Refining a nanobody against a UPF0033 domain-containing protein

The target is a UPF0033 domain-containing protein, or one domain of it: MADITVDTKGLACPMPIVKAKKALDGLQSGQTMEVLSTDKGSLNDFTAWVKQTKNEMVSYGEENGVYKFLVKKG

The starting binder is a nanobody (VHH): EVQLVESGGGLVQPGRSLTLSCAASGFAVSSAVMGWYRQAPGKQRELVAAIWRGSILYADSVKGRFTISRDNAKNSIYLQMNSLRPEDTALYYCAAENLYKPGSEYWGQGTQVTVSS

Predicted complex (target, then binder):
Amino acid sequence: MADITVDTKGLACPMPIVKAKKALDGLQSGQTMEVLSTDKGSLNDFTAWVKQTKNEMVSYGEENGVYKFLVKKG
Amino acid sequence: EVQLVESGGGLVQPGRSLTLSCAASGFAVSSAVMGWYRQAPGKQRELVAAIWRGSILYADSVKGRFTISRDNAKNSIYLQMNSLRPEDTALYYCAAENLYKPGSEYWGQGTQVTVSS
Repeated sequence: MADITVDTKGLACPMPIVKAKKALDGLQSGQTMEVLSTDKGSLNDFTAWVKQTKNEMVSYGEENGVYKFLVKKG
Repeated sequence: EVQLVESGGGLVQPGRSLTLSCAASGFAVSSAVMGWYRQAPGKQRELVAAIWRGSILYADSVKGRFTISRDNAKNSIYLQMNSLRPEDTALYYCAAENLYKPGSEYWGQGTQVTVSS
């Protein structure tokens, strides 16, 4: 279970990653965040962003146009 | 020290145009998500436009009338507002978010736009 869930469904680039970043800033190292997005570019944006910020992409997936990312704060 | 300074607001008649400017210091506008937000009295602050790398986003209510642009040499962003309507009346804020630096959300003081006969 994620420590928080950030719902960005319906928002377009760059707003999903902006909201996720703001939420992640409020977490402590080791805590997890689940992000929901319907933006088509989210997979590429989130994976690149998580890698560049030294956080961990624990898992990700897509179902019926909804991307779900589980990110652990480094 | 990071600063965002808006200018260009004013009182205009419906159907007219204004250009808002936001000068940034302390960071490069090319390195951040830059945006314009607005807040009318009694309403929640809402996104008007955002620009990040090669992507631009507009609120549905301003599409086709407003244009955001970025000038890296002047370290500034702009909002060209055409065909202004009374419902565009609000305090307009410039905002910046550096996605690669924790705690890096910055806001300007706002510039008032009033559209009235």

The target site runs from a loop (Ala12, Cys13, Pro14) along a helix bearing hydrophobic Met15, Ile17 and Val18 and charged Lys21, Lys22 and Asp25, with Trp49 and Gln52 on another helix. The binder's CDR2 covers the loop, and its CDR3 meets the helices. Numbering is sequential along each chain, not by an antibody scheme. Nothing here is measured: all structures and effects on binding are predictions.

What does L57Y/L99V do, given that binder Leu57 touches target Ala12 and Pro14, and binder Leu99 touches target Ile17, Val18 and Lys21 while its backbone bonds to Trp49? The pair is predicted to diminish binding and is dropped. No reliable pose emerges, so neither mutation can be singled out.

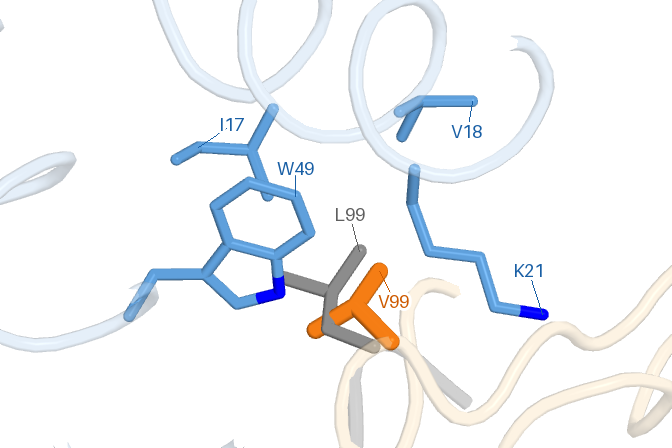
L99V near target Ile17, Val18, Lys21 and Trp49, with the old side chain gray, the new one orange and target residues blue. Each close-up shows one of several predicted models, with close polar atoms joined by dashes; the text follows the consensus of the predictions, so the two can differ.

What about G103N in CDR3, where the glycine backbone hydrogen-bonds to target Asp25? Computed binding goes up, making this the best design so far. Asparagine keeps the same bond, and may steady the loop by being less flexible than glycine.

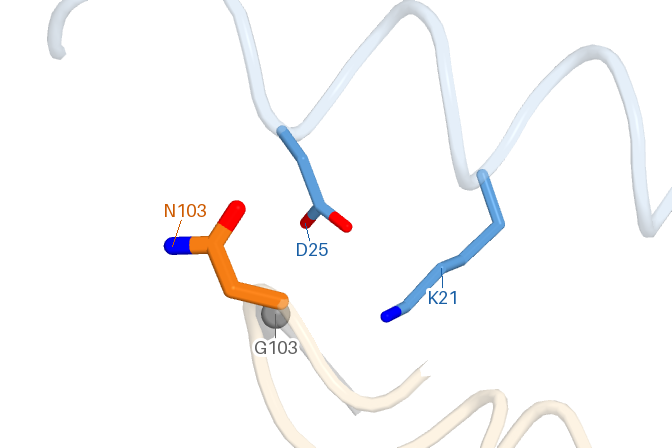
G103N with target Lys21 and Asp25.

How does W52P/S104W fare, when binder Trp52 rests on target Cys13 and Pro14, and binder Ser104 hydrogen-bonds to target Lys21? It is predicted to be very damaging and is discarded. The binder cannot be placed with confidence. Losing a broad aromatic contact could matter, as could added bulk in CDR3.

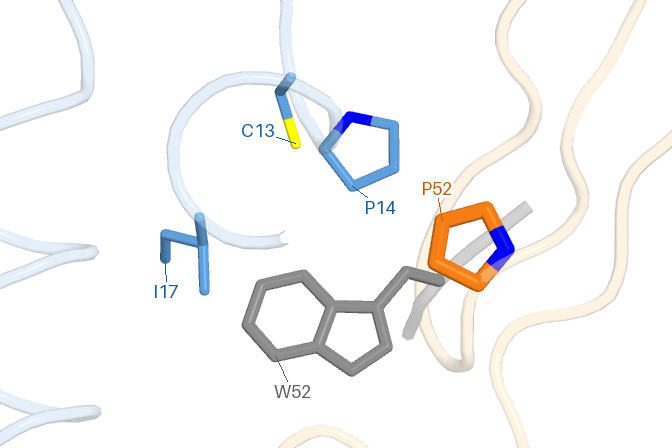
W52P with target Cys13, Pro14 and Ile17.

What follows from L57A/E97L? Binder Leu57 lies on target Pro14, while Glu97 in CDR3 touches target Lys21 and Lys22, forming a salt bridge with Lys21 but sitting near the like-charged Asp25. The step is predicted to boost binding, and both mutations carry forward. Binder Ala57 only grazes the target, Leu97 meets target Val18 and Lys21, and binder Ser55 gains target Cys13. Hydrophobic contact and relief from repulsion probably outweigh losing the salt bridge, binder Leu99's contact with Val18 and binder Ser104's bond to Lys21.

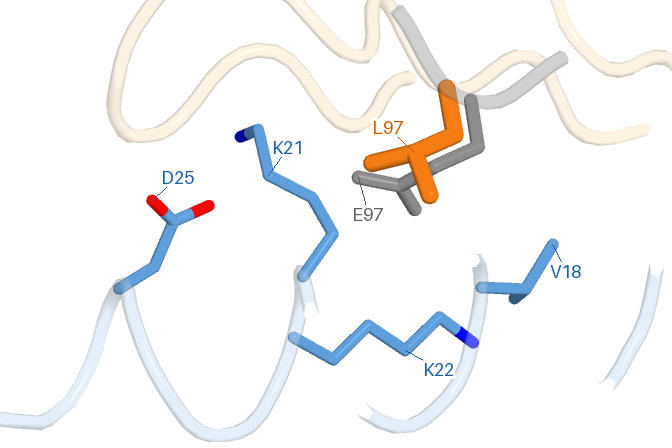
E97L with target Val18, Lys21, Lys22 and Asp25.

Does I56A matter, at a CDR2 position that just brushes target Cys13? It is predicted to be tolerated, without gain, and is not kept. Alanine only skims target Cys13 and Pro14, suggesting a peripheral position.

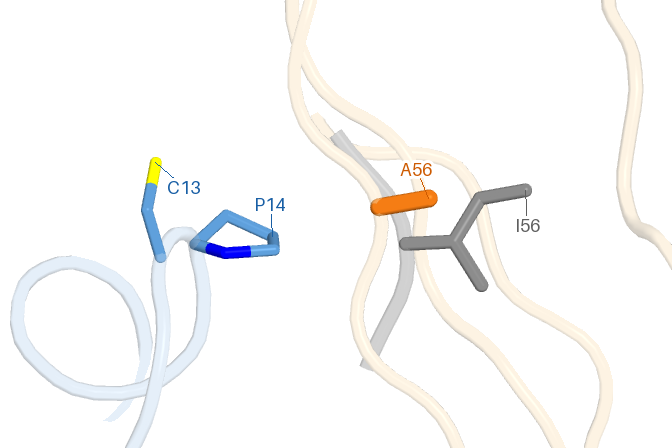
I56A with target Cys13 and Pro14.

What happens with N98D/K101V, at CDR3 residues whose backbones hydrogen-bond to target Lys21? Computed binding stays about level, and the pair is not adopted. Both bonds survive, presumably because they do not need these particular side chains.

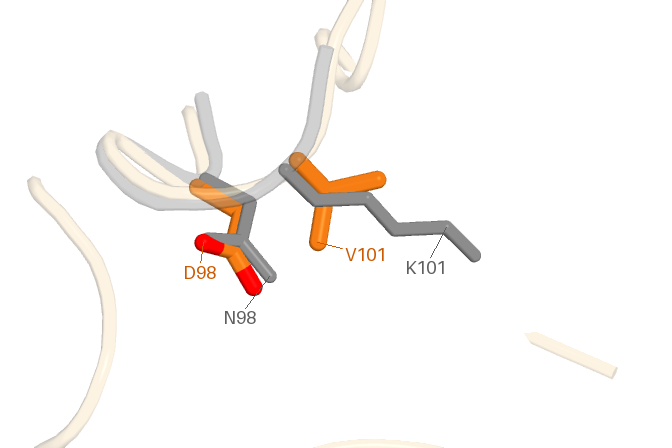
N98D/K101V, with no target residue near enough to draw.

And L99F/Y100R? Binder Leu99 touches target Ile17 and Lys21 and bonds to Trp49, while binder Tyr100 lies against target Trp49 and Gln52. The pair is expected to hurt badly and is dropped. Phe99 reaches target Trp49 and Thr53, but Arg100 finds no lasting partner, and binder positions 98, 99, 101 and 103 lose their backbone bonds. Either mutation may have displaced CDR3.

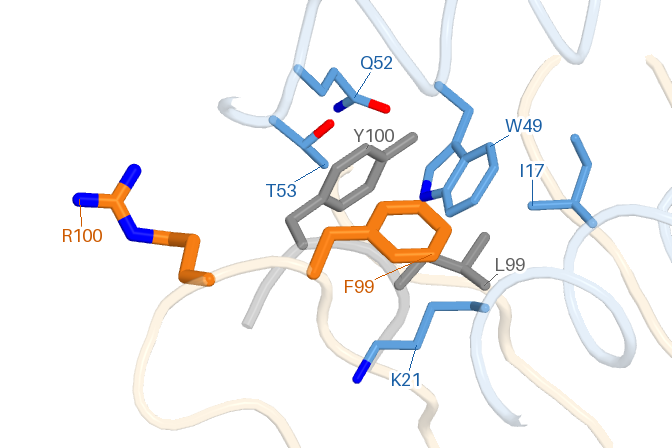
L99F/Y100R with target Ile17, Lys21, Trp49, Gln52 and Thr53.

What if A57L restores the binder's leucine, where alanine lightly skirts target Ala12 through Met15? Predicted binding hardly moves, so Ala57 stays. Leucine settles on target Pro14 and Met15, while binder Ser55 loses Cys13. This points to E97L as the source of the earlier gain.

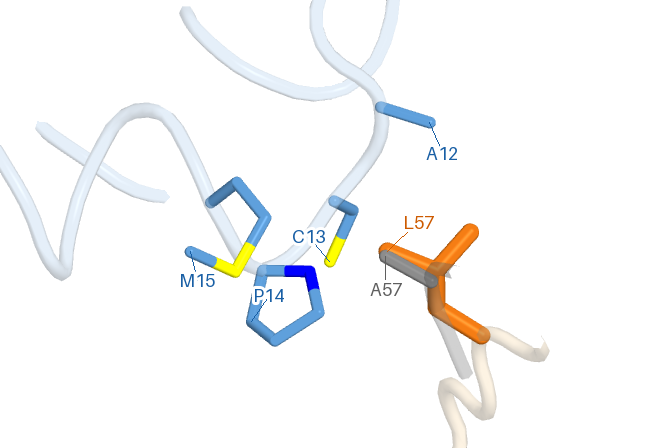
A57L with target Ala12, Cys13, Pro14 and Met15.

How does L97D compare with the leucine resting on target Val18 and Lys21? Computed binding goes down, and leucine remains. Aspartate forms a salt bridge with Lys21 but gives up that packing. As with glutamate, the charge pair seems worth less here than a hydrophobic side chain.

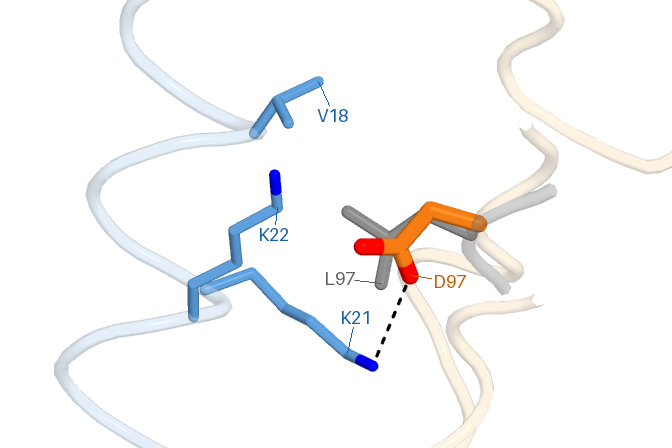
L97D with target Val18, Lys21 and Lys22.

What comes of S104Y, when the binder's serine now scarcely reaches target Lys21 and Asp25? It is predicted to be damaging and is set aside. Tyrosine makes no stable contact, and binder Glu105 stops packing against target Lys22, so the bulk may disturb its neighbor.

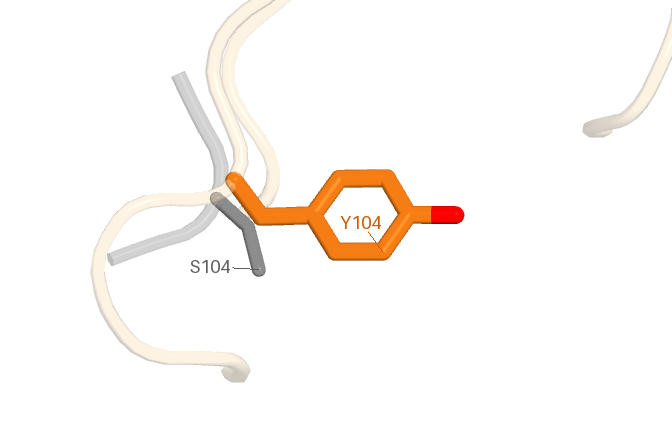
S104Y, with no target residue near enough to draw.

What is the effect of L97D/N98D, replacing the leucine on target Val18 and Lys21 and the asparagine whose backbone bonds to Lys21? The step is expected to hurt and is not kept. Asp97 pairs with Lys21 and Asp98 holds the backbone bond, but position 97 leaves Val18. L97D, unfavorable alone, is the likely cause.

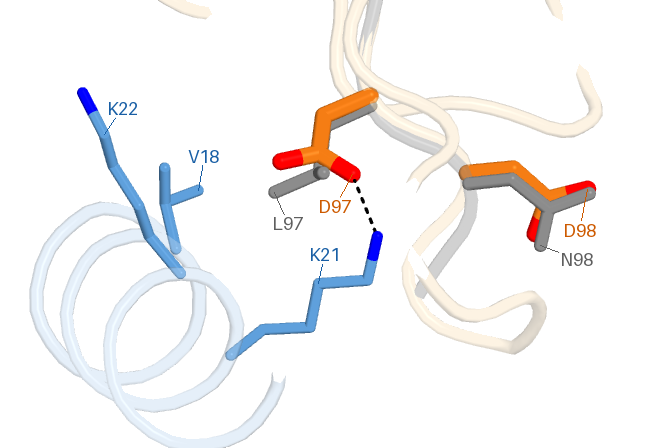
L97D/N98D with target Val18, Lys21 and Lys22.

Where does S31T/K101P lead? Ser31 in CDR1 has no persistent target contact, while the backbone of binder Lys101 bonds to target Lys21. Computed binding goes down sharply, and the pair is rejected. Neither new residue engages the target, and binder Asn98 and Leu99 also lose their backbone bonds. Proline, which restricts the backbone, plausibly distorts CDR3, though it is not tested alone.

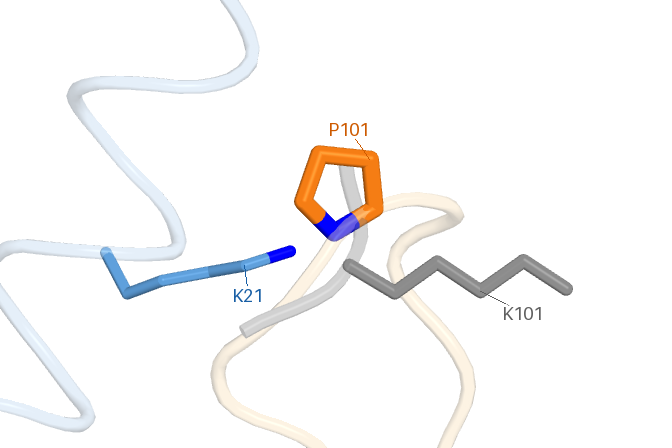
K101P with target Lys21.

What about A50I/S104I, with Ala50 of CDR2 against target Pro14 and binder Ser104 at the fringe of target Lys21 and Asp25? This is predicted to diminish binding greatly and is dropped. Ile50 spreads over target Pro14, Met15 and Val18, Ile104 holds no contact, and binder Glu105 loses its packing against target Lys22. Either larger side chain may be a poor fit.

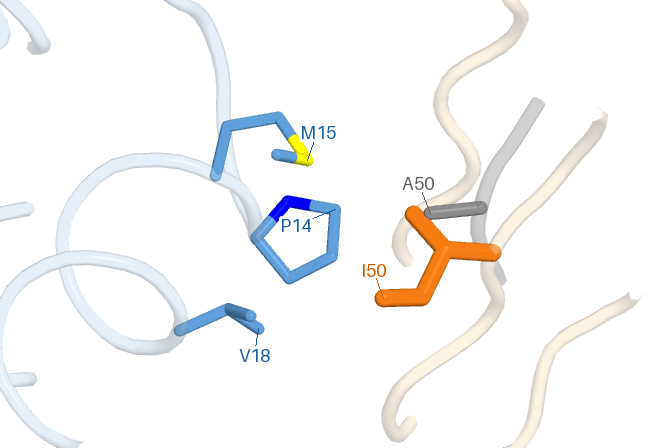
A50I with target Pro14, Met15 and Val18.

How does S55D/N103S do, when binder Ser55 touches target Cys13, and binder Asn103 touches and bonds to target Asp25? It is predicted to be tolerated but no better, and is left behind. Asp55 keeps Cys13, though near the like-charged target Asp45. Ser103 keeps the backbone bond, suggesting that asparagine itself is not essential.

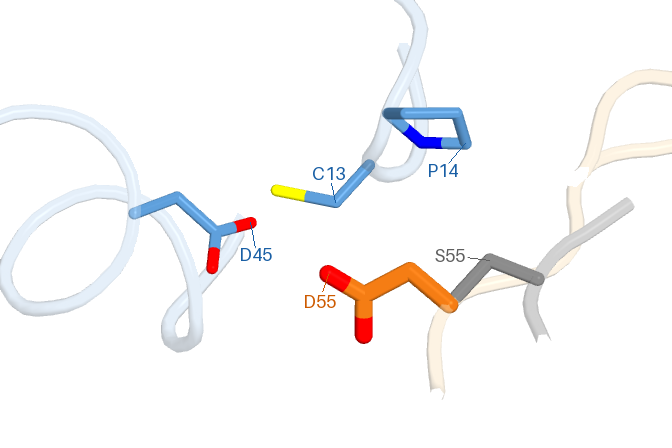
S55D from the paired mutations, with target Cys13, Pro14 and Asp45.

And S55D alone, at that same CDR2 contact with target Cys13? Computed binding is essentially unchanged, so serine stays. The contact persists, and any repulsion from target Asp45 appears to cost little.

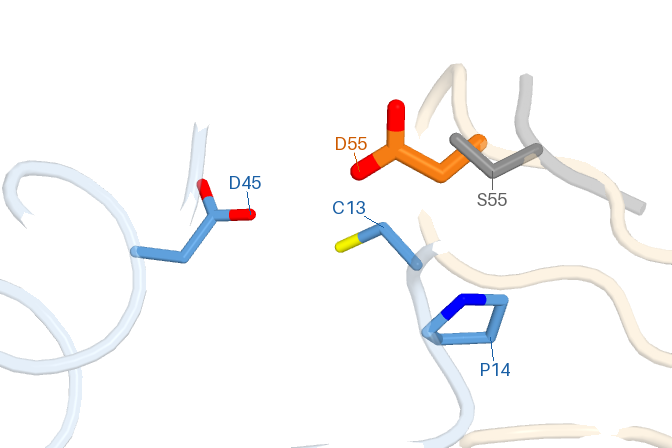
S55D with target Cys13, Pro14 and Asp45.

What does L99H do where the binder's leucine meets target Ile17 and Lys21 and bonds to Trp49? It is predicted to be severely damaging and is discarded. There is no dependable pose to inspect, but a polar ring probably suits this largely hydrophobic spot poorly.

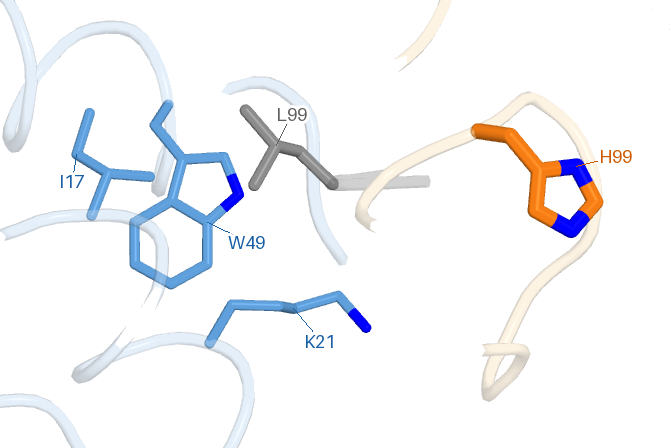
L99H laid onto the earlier design's pose, with target Ile17, Lys21 and Trp49.

What happens when A50F replaces the binder's alanine against target Pro14? Computed binding goes far down, and alanine is retained. Phenylalanine touches target Met15 and Val18 instead, and binder Asn98 loses its bond to target Lys21. Although binder Tyr37 gains a hydrogen bond to target Lys22, the ring likely wedges the interface out of position.

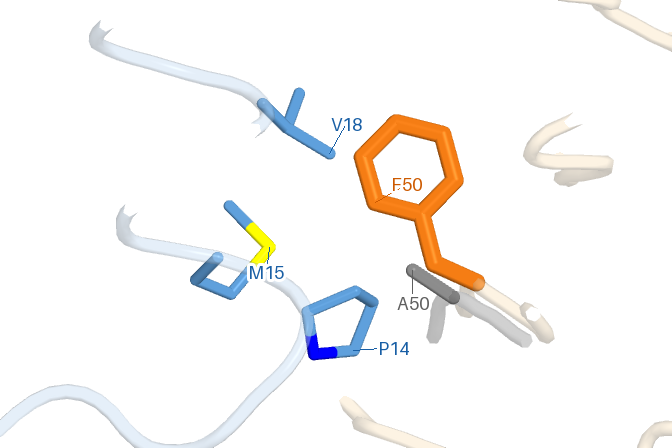
A50F with target Pro14, Met15 and Val18.

How about A32M/K101I, where Ala32 in CDR1 makes no lasting target contact and the backbone of binder Lys101 bonds to target Lys21? The pair is predicted to be advantageous and becomes the best design so far. Met32 remains without a target partner and Ile101 keeps the bond, so the contacts neither explain the gain nor assign it to one mutation.

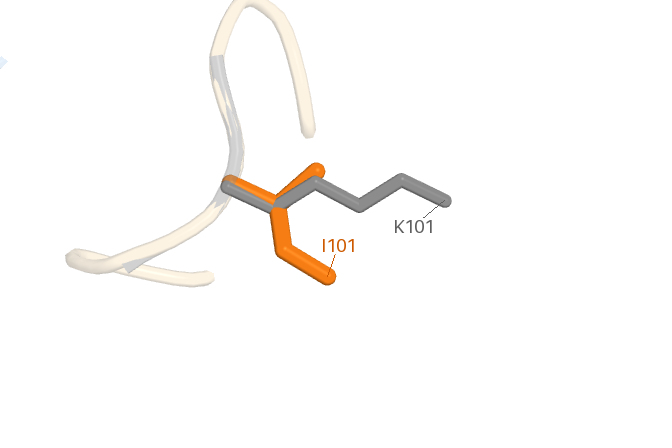
K101I, with no target residue near enough to draw.

What does N98P/L99W bring, given binder Asn98's backbone bond to target Lys21 and binder Leu99's seat by target Ile17, Lys21 and Trp49? It is expected to hurt greatly and is dropped. No trustworthy pose results. Proline may bend the loop, or tryptophan may be too large.

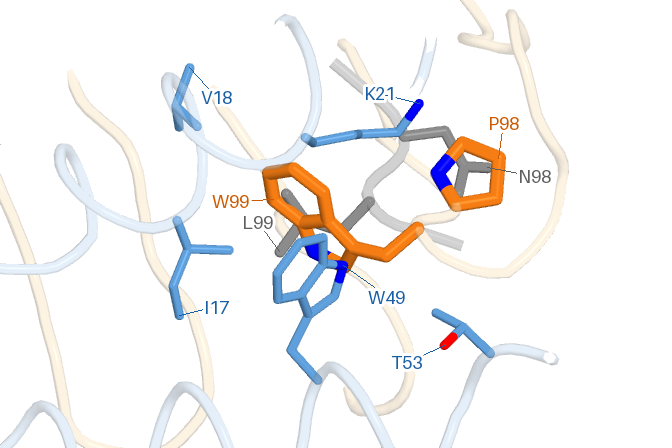
N98P/L99W with target Ile17, Val18, Lys21, Trp49 and Thr53.

The best design overall carries A32M/L57A/E97L/K101I/G103N. Its predicted binding is far better than the starting design's, with moderate confidence in the modelled interface.

Its sequence is: EVQLVESGGGLVQPGRSLTLSCAASGFAVSSMVMGWYRQAPGKQRELVAAIWRGSIAYADSVKGRFTISRDNAKNSIYLQMNSLRPEDTALYYCAALNLYIPNSEYWGQGTQVTVSS

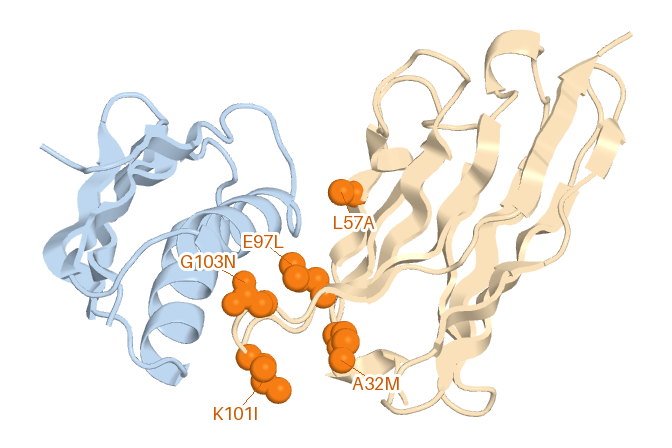
The final complex, with the target pale blue, the binder pale orange and side chains that differ from the start as orange spheres.

What does this target want from a binder? The predictions favor hydrophobic cover for target Pro14, Met15, Ile17 and Val18, supplied by binder Val33, Leu47, a small Ala50, aromatic Trp52, Leu97 and Leu99, with binder Tyr100 against target Trp49 and Gln52. They also favor a CDR3 whose backbone bonds to target Lys21 from positions 98 and 101, to Trp49 from 99 and to Asp25 from 103, where asparagine or serine seems preferable to glycine. Binder Glu105 adds a salt bridge to target Lys22, while binder positions 55 to 57 allow some variation.

In the binder, the predictions argue against an acid at 97, histidine at 99 and bulk at 50 or 104. On the weaker evidence of paired mutations, they also discourage other replacements of Leu99, arginine at 100 and proline at 52, 98 or 101.